Nanobody designs against a bacterial histidine kinase

The target is a bacterial histidine kinase, possibly a single domain of it. The site combines helices, strands and loops, and the starting nanobody meets it mainly through CDR2 and CDR3.

Target: MDKISLYQNIFSDLESPVEDLRGDVSDNKLRSTSLKFESDIPKLERMCYIMEQVVLKKKVAATVYAGFQKISRARAIWDRFLKIADNVDKVYIFGEKDDNLKSHPNIEFIYLPKRHPLIREWFLVIDQPLAKSMMVAYDLDGFGIYKDEKKRNFKGAKSAHPRVVAKAKDILDKFIESY

Starting nanobody: QVQLVESGGGLVQAGGSLRLSCAVSGRTSSILDSGWFRQAPGKEREFVATIFASDGYILYADSVKGRFTISRDTAKNMVFLQMNSLKIEDTALYYCAVLRILIDPEVGFWKMYIYWGQGTQVTVSS

The predicted pose of the binder on its target:
């Protein structure tokens, strides 16, 4: 299985300062087509929830790629992903297999082997024809450092730039082809 | 907040051409990513073409490549679709769409909003 990193391929290509989302960030910076960040889990959960709205309410031609590090991290929001899967052409779910989630005809699980680079990365890529977006966040801490796993910190990038989203899609598609 | 009005639809013989226009008004001070979609009776709305503001990146559905051309006049806030070599299967209600990225007031993060026009009918006869 190929050793790829979505974070390393996307983060290094973006020319922007790193913004700490745990503090106050100006609306101007949040509106940027691409943004580098440091963040905690609650802020990234809100970011992902907002990104998902474009595929949640109505059927659209789209492909969704989501990496949860561990499959069990998706359990709390799995009903939402089942609804997304009703609306889109395909959903790919990446993670280390540590849970068995309810299946769906449009969902394909991509189980990562132990120590694969993508296990350190939380990501969401939405390839909808007009509303294209992605985020990738590298886990700075790793599991087991904090008693409360929600205290883990991440460094990453988000983008609505169609070429950045296309690059992320191409990287993940190549990985899927070799799976 | 954003209004889209399509025009230029009509009845045309197969092999003919039409040019669709979309006038975008309202809160449009920034250049907007734009596209055309279509819906035939009893079918789901499908993608036709998009043009992205940042670098002029353009995508077409496979079914229209080489026959349709999307373009934009940013000074006039207009989006166009030139349709050549029309086929009977191109018959549909054609929708203009634009993308805005705004800060969601409840959550404080940006959210993507797709604005749609009412559509313009294209009917291709044999």
């Amino acid at each position: 299985m190929d050793k790829i990193s979505l974070y390393q391929n996307i983060f290094s290509d973006l020319e922007s300062p790193v913004e700490d989302l745990r503090g106050d960030v100006s609306d101007n910076k949040l509106r940027s087509t691409s943004l580098k960040f440091e963040s905690d889990i609650p802020k990234l959960e809100r970011m992902c929830y907002i990104m998902e709205q474009v595929v949640l309410k109505k059927k659209v031609a789209a492909t969704v790629y989501a990496g949860f590090q561990k499959i069990s991290r998706a359990r709390a929001i799995w009903d939402r992903f089942l609804k997304i899967a009703d609306n889109v052409d395909k959903v790919y779910i990446f993670g280390e297999k540590d849970d068995n989630l309810k299946s769906h005809p449009n969902i394909e699980f991509i189980y990562l082997p132990k120590r694969h680079p993508l296990i350190r990365e939380w990501f969401l890529v939405i390839d909808q024809p007009l509303a294209k977006s992605m985020m990738v966040a590298y886990d700075l801490d790793g599991f087991g450092i904090y008693k409360d796993e929600k205290k883990r910190n991440f460094k990453g990038a988000k983008s609505a730039h169609p070429r950045v989203v296309a690059k992320a899609k191409d990287i993940l598609d190549k990985f899927i082809e070799s799976y | 907040q954003v209004q889209l009005v399509e025009s230029g639809g009509g009845l045309v013989q197969a092999g003919g051409s039409l040019r669709l226009s979309c006038a975008v008004s309202g809160r449009t001070s920034s250049i907007l990513d734009s596209g055309w979609f279509r819906q035939a009776p009893g079918k789901e709305r499908e993608f036709v073409a998009t043009i992205f503001a940042s670098d002029g990146y353009i995508l077409y559905a496979d079914s229209v490549k080489g026959r349709f051309t999307i373009s934009r006049d940013t000074a006039k806030n207009m989006v166009f679709l030139q349709m050549n070599s029309l086929k009977i299967e191109d018959t549909a209600l054609y929708y203009c769409a634009v993308l805005r990225i705004l800060i969601d007031p409840e959550v404080g993060f940006w959210k993507m909003y797709i604005y749609w026009g009412q559509g313009t009918q294209v009917t291709v006869s044999s």

Numbering is sequential along each chain, not by an antibody scheme. All structures and binding outcomes here are computed, not measured. Each design alters the baseline, the best nanobody so far.

1. Should S30→D, Y57→F and I101→L be adopted, the target is predicted to be held more weakly. In CDR1, position 30 makes no lasting contact either way. In CDR2, F57 keeps the tyrosine's packing on target P162 and R163 and adds H161, while CDR3's L101 reaches target R31. Binder T50 loses target L130, but this mix of gains and losses singles out no cause.

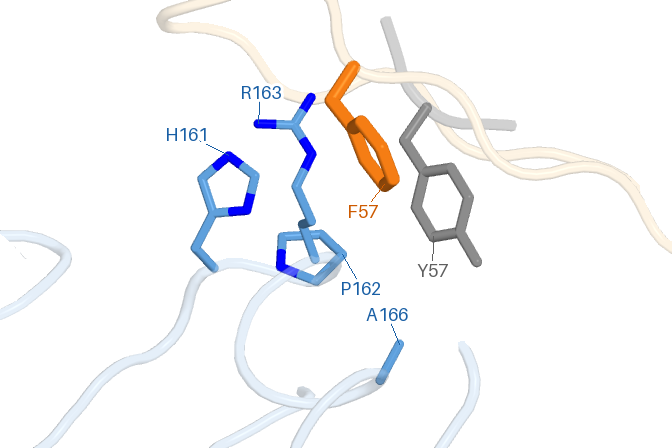
Y57→F beside target H161, P162 and R163, with the old side chain gray, the new one orange and target residues blue. Here and below, any dashes link polar atoms that lie close in one sampled model; a bond that most other predictions lack is treated as absent in the text.

2. The set F52→G, Y57→W and I114→V is predicted to underperform the baseline badly. No reliable complex emerges. In the baseline, CDR2's F52 lies against target L130, K132 and P162, and CDR3's I114 against A131. Losing the F52 ring plausibly leaves a hollow, though the bulkier W57 or shorter V114 may contribute.

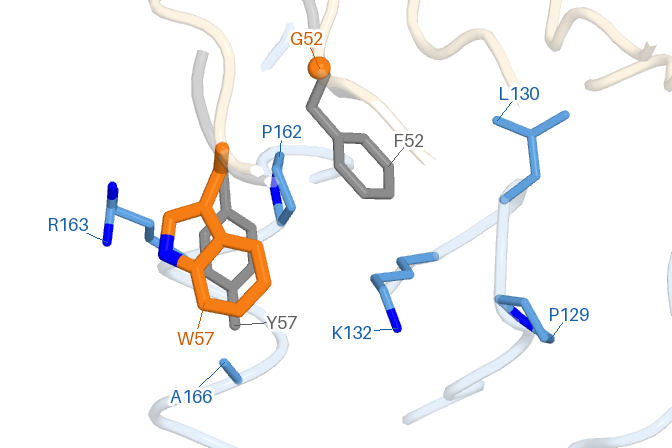
Y57→W and F52→G laid onto the baseline pose, near target L130, K132, P162 and R163.

3. The changes T50→I, D55→L and L99→V greatly hurt predicted binding. In CDR2, I50 adds target P129 to its L130 contact, while L55 trades aspartate's salt bridge with target R163 for packing on H161 and P162. CDR3's V99 keeps target L130 but loses A131. The nanobody shifts, and its I103 leaves target D27 and L30. Leucine's inability to make polar bonds may be part of the cost.

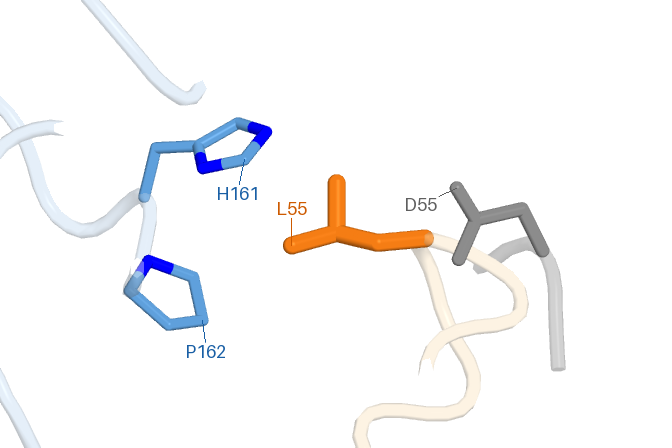
D55→L near target H161 and P162, with the old binder laid onto the new pose.

4. With F52→K, I103→L and I114→M, the binder likely ranks far below the baseline. The modelled placement is too uncertain to read. Lysine puts a positive charge where a ring met target L130 and K132, probably a poor match. Reshaping I103, which rests on target D27, L30 and R31, or I114 could also matter.

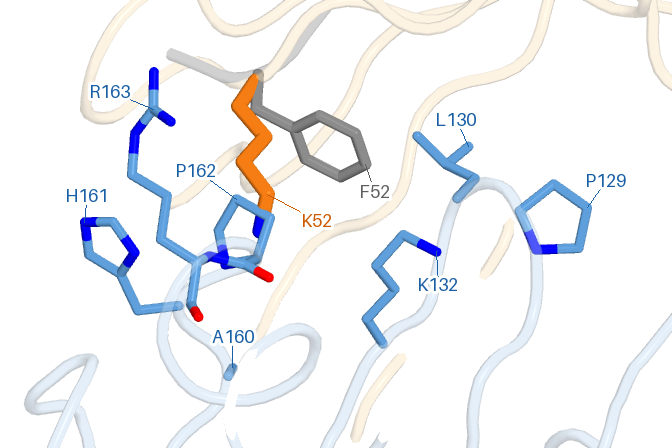
F52→K laid onto the baseline pose, near target L130, K132 and P162.

5. With Y57→F and M112→F adopted, the target is expected to be held less tightly. F57 retains target P162 and R163. In CDR3, F112 keeps methionine's contacts with target A131, S133 and A160, exchanging K132 for V54. Binder D55, I103 and D104 lose packing on target R163, D27 and I50 respectively. Y57→F recurs from design 1, making it a suspect.

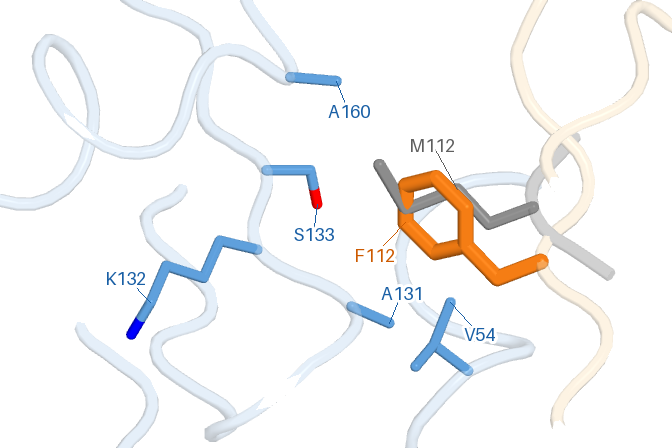
M112→F among target V54, A131, K132, S133 and A160.

6. The set S30→D, A53→W and K111→V is predicted to outperform the baseline, and replaces it. D30 forms a salt bridge with target R31, where serine had no stable partner. CDR2's W53, like the alanine, makes no lasting contact. CDR3's V111 keeps target I50 and drops Q53, and binder D33 now meets target L130. The bridge may help, but D30 did not form it in design 1, so it seems to depend on its surroundings.

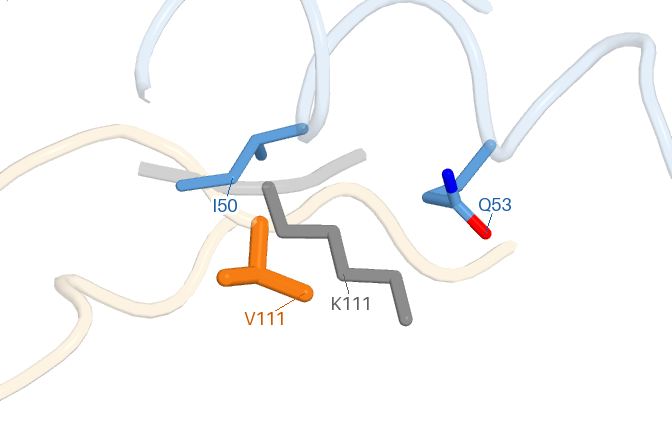
K111→V beside target I50 and Q53.

7. The D33→Q and L59→Y changes hurt predicted binding. CDR1's Q33 lies on target L130 as aspartate did, but without the charge. CDR2's Y59 gives up leucine's glancing contacts with target K132 and P162. These small differences do not clearly explain the decline.

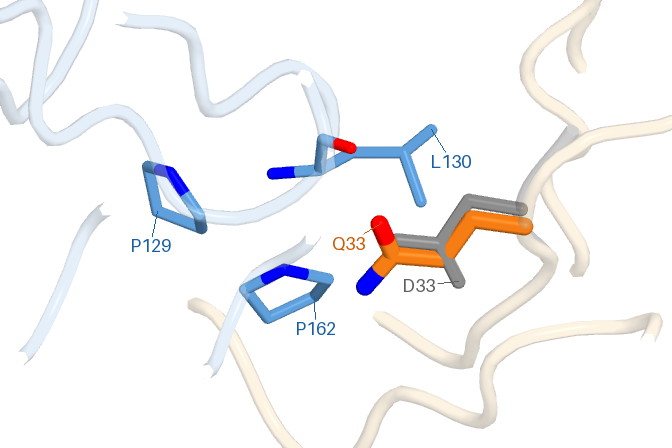
D33→Q near target P129, L130 and P162.

8. With D33→Y, F109→G and W110→P, the binder likely ranks below the baseline. Y33 extends from target L130 to K132 and P162 and hydrogen-bonds to the A160 backbone. In CDR3, G109 only grazes target I50, where phenylalanine covered R46, M47 and I50. P110 keeps target L30 but trades K158 for I50. Removing two large rings may cost more than Y33 adds.

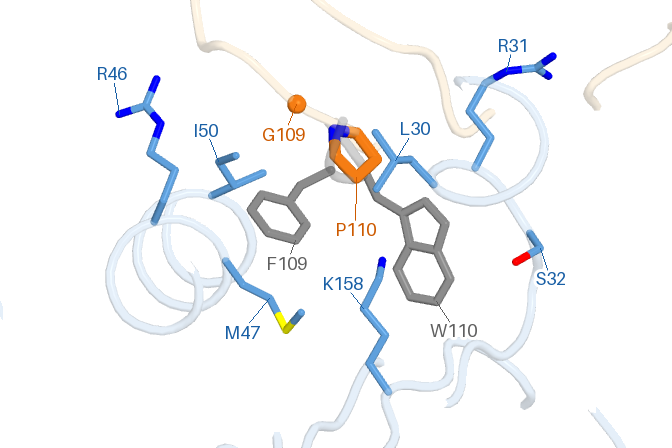
W110→P and F109→G near target L30, R46, M47, I50 and K158.

9. Should D33→E and F109→L be adopted, the target is predicted to be held about equally tightly. E33 keeps the charge and the contact with target L130, adding a hydrogen bond to the A131 backbone. L109 covers target R46, M47 and I50 as phenylalanine did, suggesting that hydrophobic bulk suffices without a ring. The baseline stays.

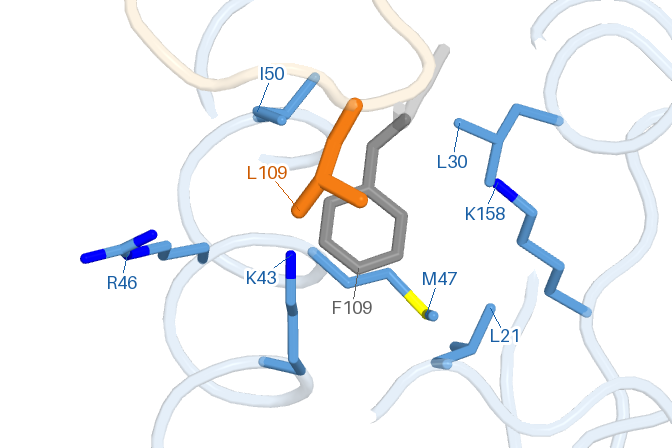
F109→L against target R46, M47 and I50.

10. The set A97→K, F109→Y and W110→Y falls far short of the baseline in the prediction. At the base of CDR3, K97 turns a faint contact with target L130 into a hydrogen bond to its backbone. Y109 loses target M47, and Y110 loses target L30. Binder D33 and L99 both leave target L130, and I114 leaves A131, so the long lysine may crowd this loop.

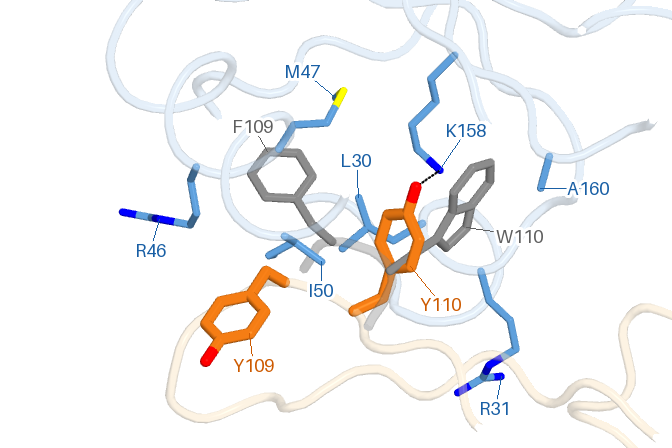
W110→Y and F109→Y near target L30, R46, M47, I50 and K158.

11. The S34→M and M112→F changes help predicted binding, and both enter the baseline. CDR1's M34 loses serine's slight touch on target L130. In this baseline M112 contacts only target A131, whereas F112 spans V54, A131, S133 and A160, plausibly filling that largely nonpolar patch better. The same ring accompanied a decline in design 5, so its value may depend on context, or M34 may help indirectly.

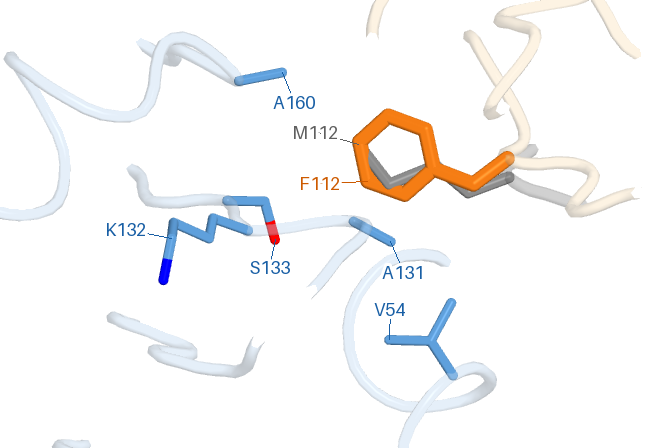
M112→F beside target V54, A131, S133 and A160.

12. With D55→G and L59→I, the binder likely ranks far below the baseline. No dependable binding position is found. Glycine removes the hydrogen bond that D55 now makes to target H161 and may loosen CDR2, while L59 only brushed target K132 and P162. Together with design 3, this points tentatively to the aspartate.

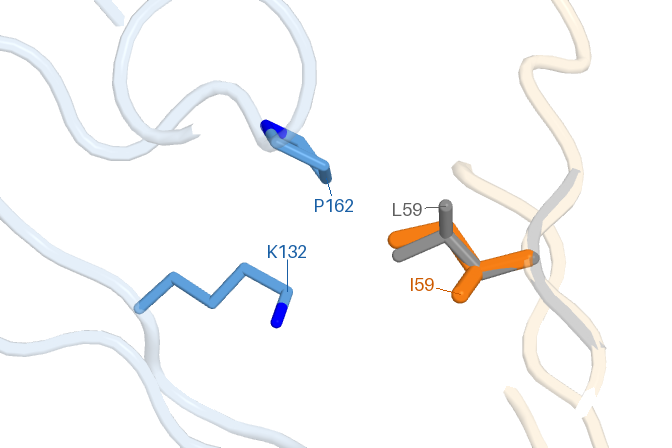
L59→I laid onto the baseline pose, near target K132 and P162.

13. If D33→G, Y57→F and I101→L are adopted, a weaker hold on the target is expected. G33 loses target L130, although binder T50 regains it. F57 preserves packing on target H161, P162 and R163, and L101 stays on target R31. The missing side chain at 33 is the clearest loss, but the other two changes also featured in design 1's decline.

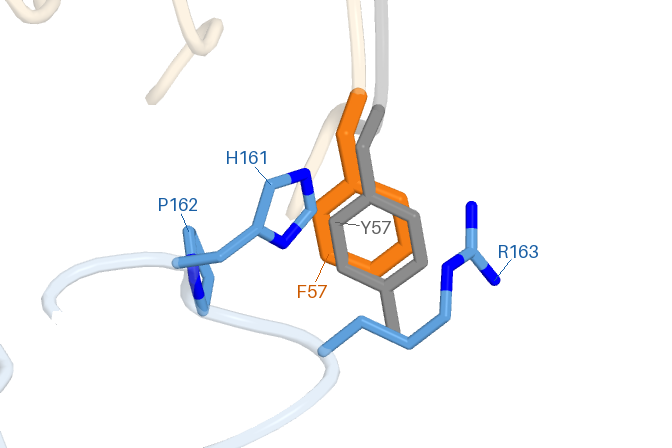
Y57→F against target H161, P162 and R163.

14. The pair D33→E and F109→W is predicted to roughly match the baseline, which stays. E33 keeps target L130, this time without the backbone hydrogen bond. W109 retains target M47 and I50, gains L30 and R46, and loses K158. This patch appears to accept a larger ring without rewarding it.

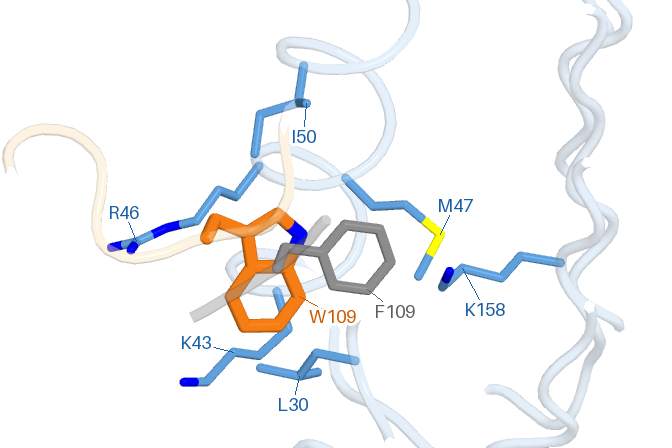
F109→W among target L30, R46, M47, I50 and K158.

15. The changes D33→G, S54→G and Y57→F reduce predicted binding. G33 again loses target L130, and CDR2's position 54 has no lasting contact before or after. F57 keeps target H161, P162 and R163. Every design carrying Y57→F declines, hinting that the hydroxyl matters, though the contacts do not show why and the change is never tested alone.

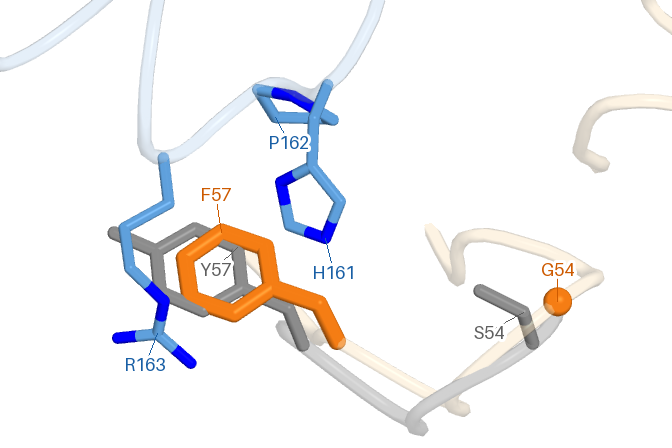
Y57→F and S54→G near target H161, P162 and R163.

Design 11 is the best overall, carrying S30→D, S34→M, A53→W, K111→V and M112→F. Its modelled interface is confident, and it is predicted to bind far better than the start.

Final nanobody: QVQLVESGGGLVQAGGSLRLSCAVSGRTSDILDMGWFRQAPGKEREFVATIFWSDGYILYADSVKGRFTISRDTAKNMVFLQMNSLKIEDTALYYCAVLRILIDPEVGFWVFYIYWGQGTQVTVSS

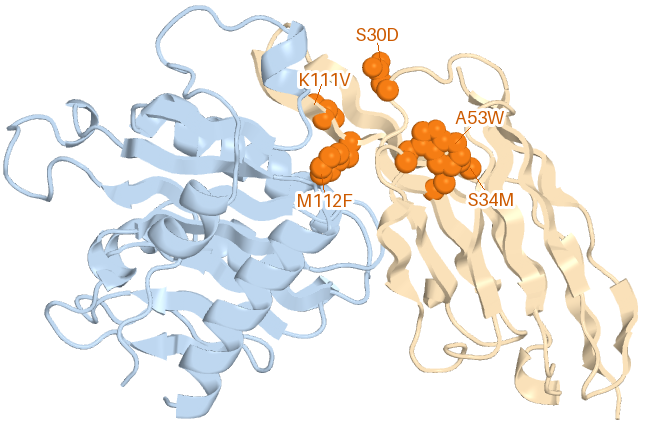
The final complex, with the target pale blue, the binder pale orange and side chains that differ from the start as orange spheres.

The predictions favor hydrophobic cover over the target's P129–A131 loop, supplied by binder framework residues F37 and F47 and by L99 and I114. Around target H161–R163, they favor keeping binder F52 and Y57 for packing and D55 for hydrogen bonding. Target R31 suits an acid at binder position 30, with I101 and I103 packed alongside. Target M47 and I50 take phenylalanine, leucine or tryptophan at binder position 109, and the patch from target V54 to A160 suits F112 in the final context. Binder position 33 fares best as an acid.

The predictions argue against replacing binder F52 or D55, removing the Y57 hydroxyl, putting lysine at 97, or shrinking 109 and 110 together. Each preference is an inference, since every design combines several changes.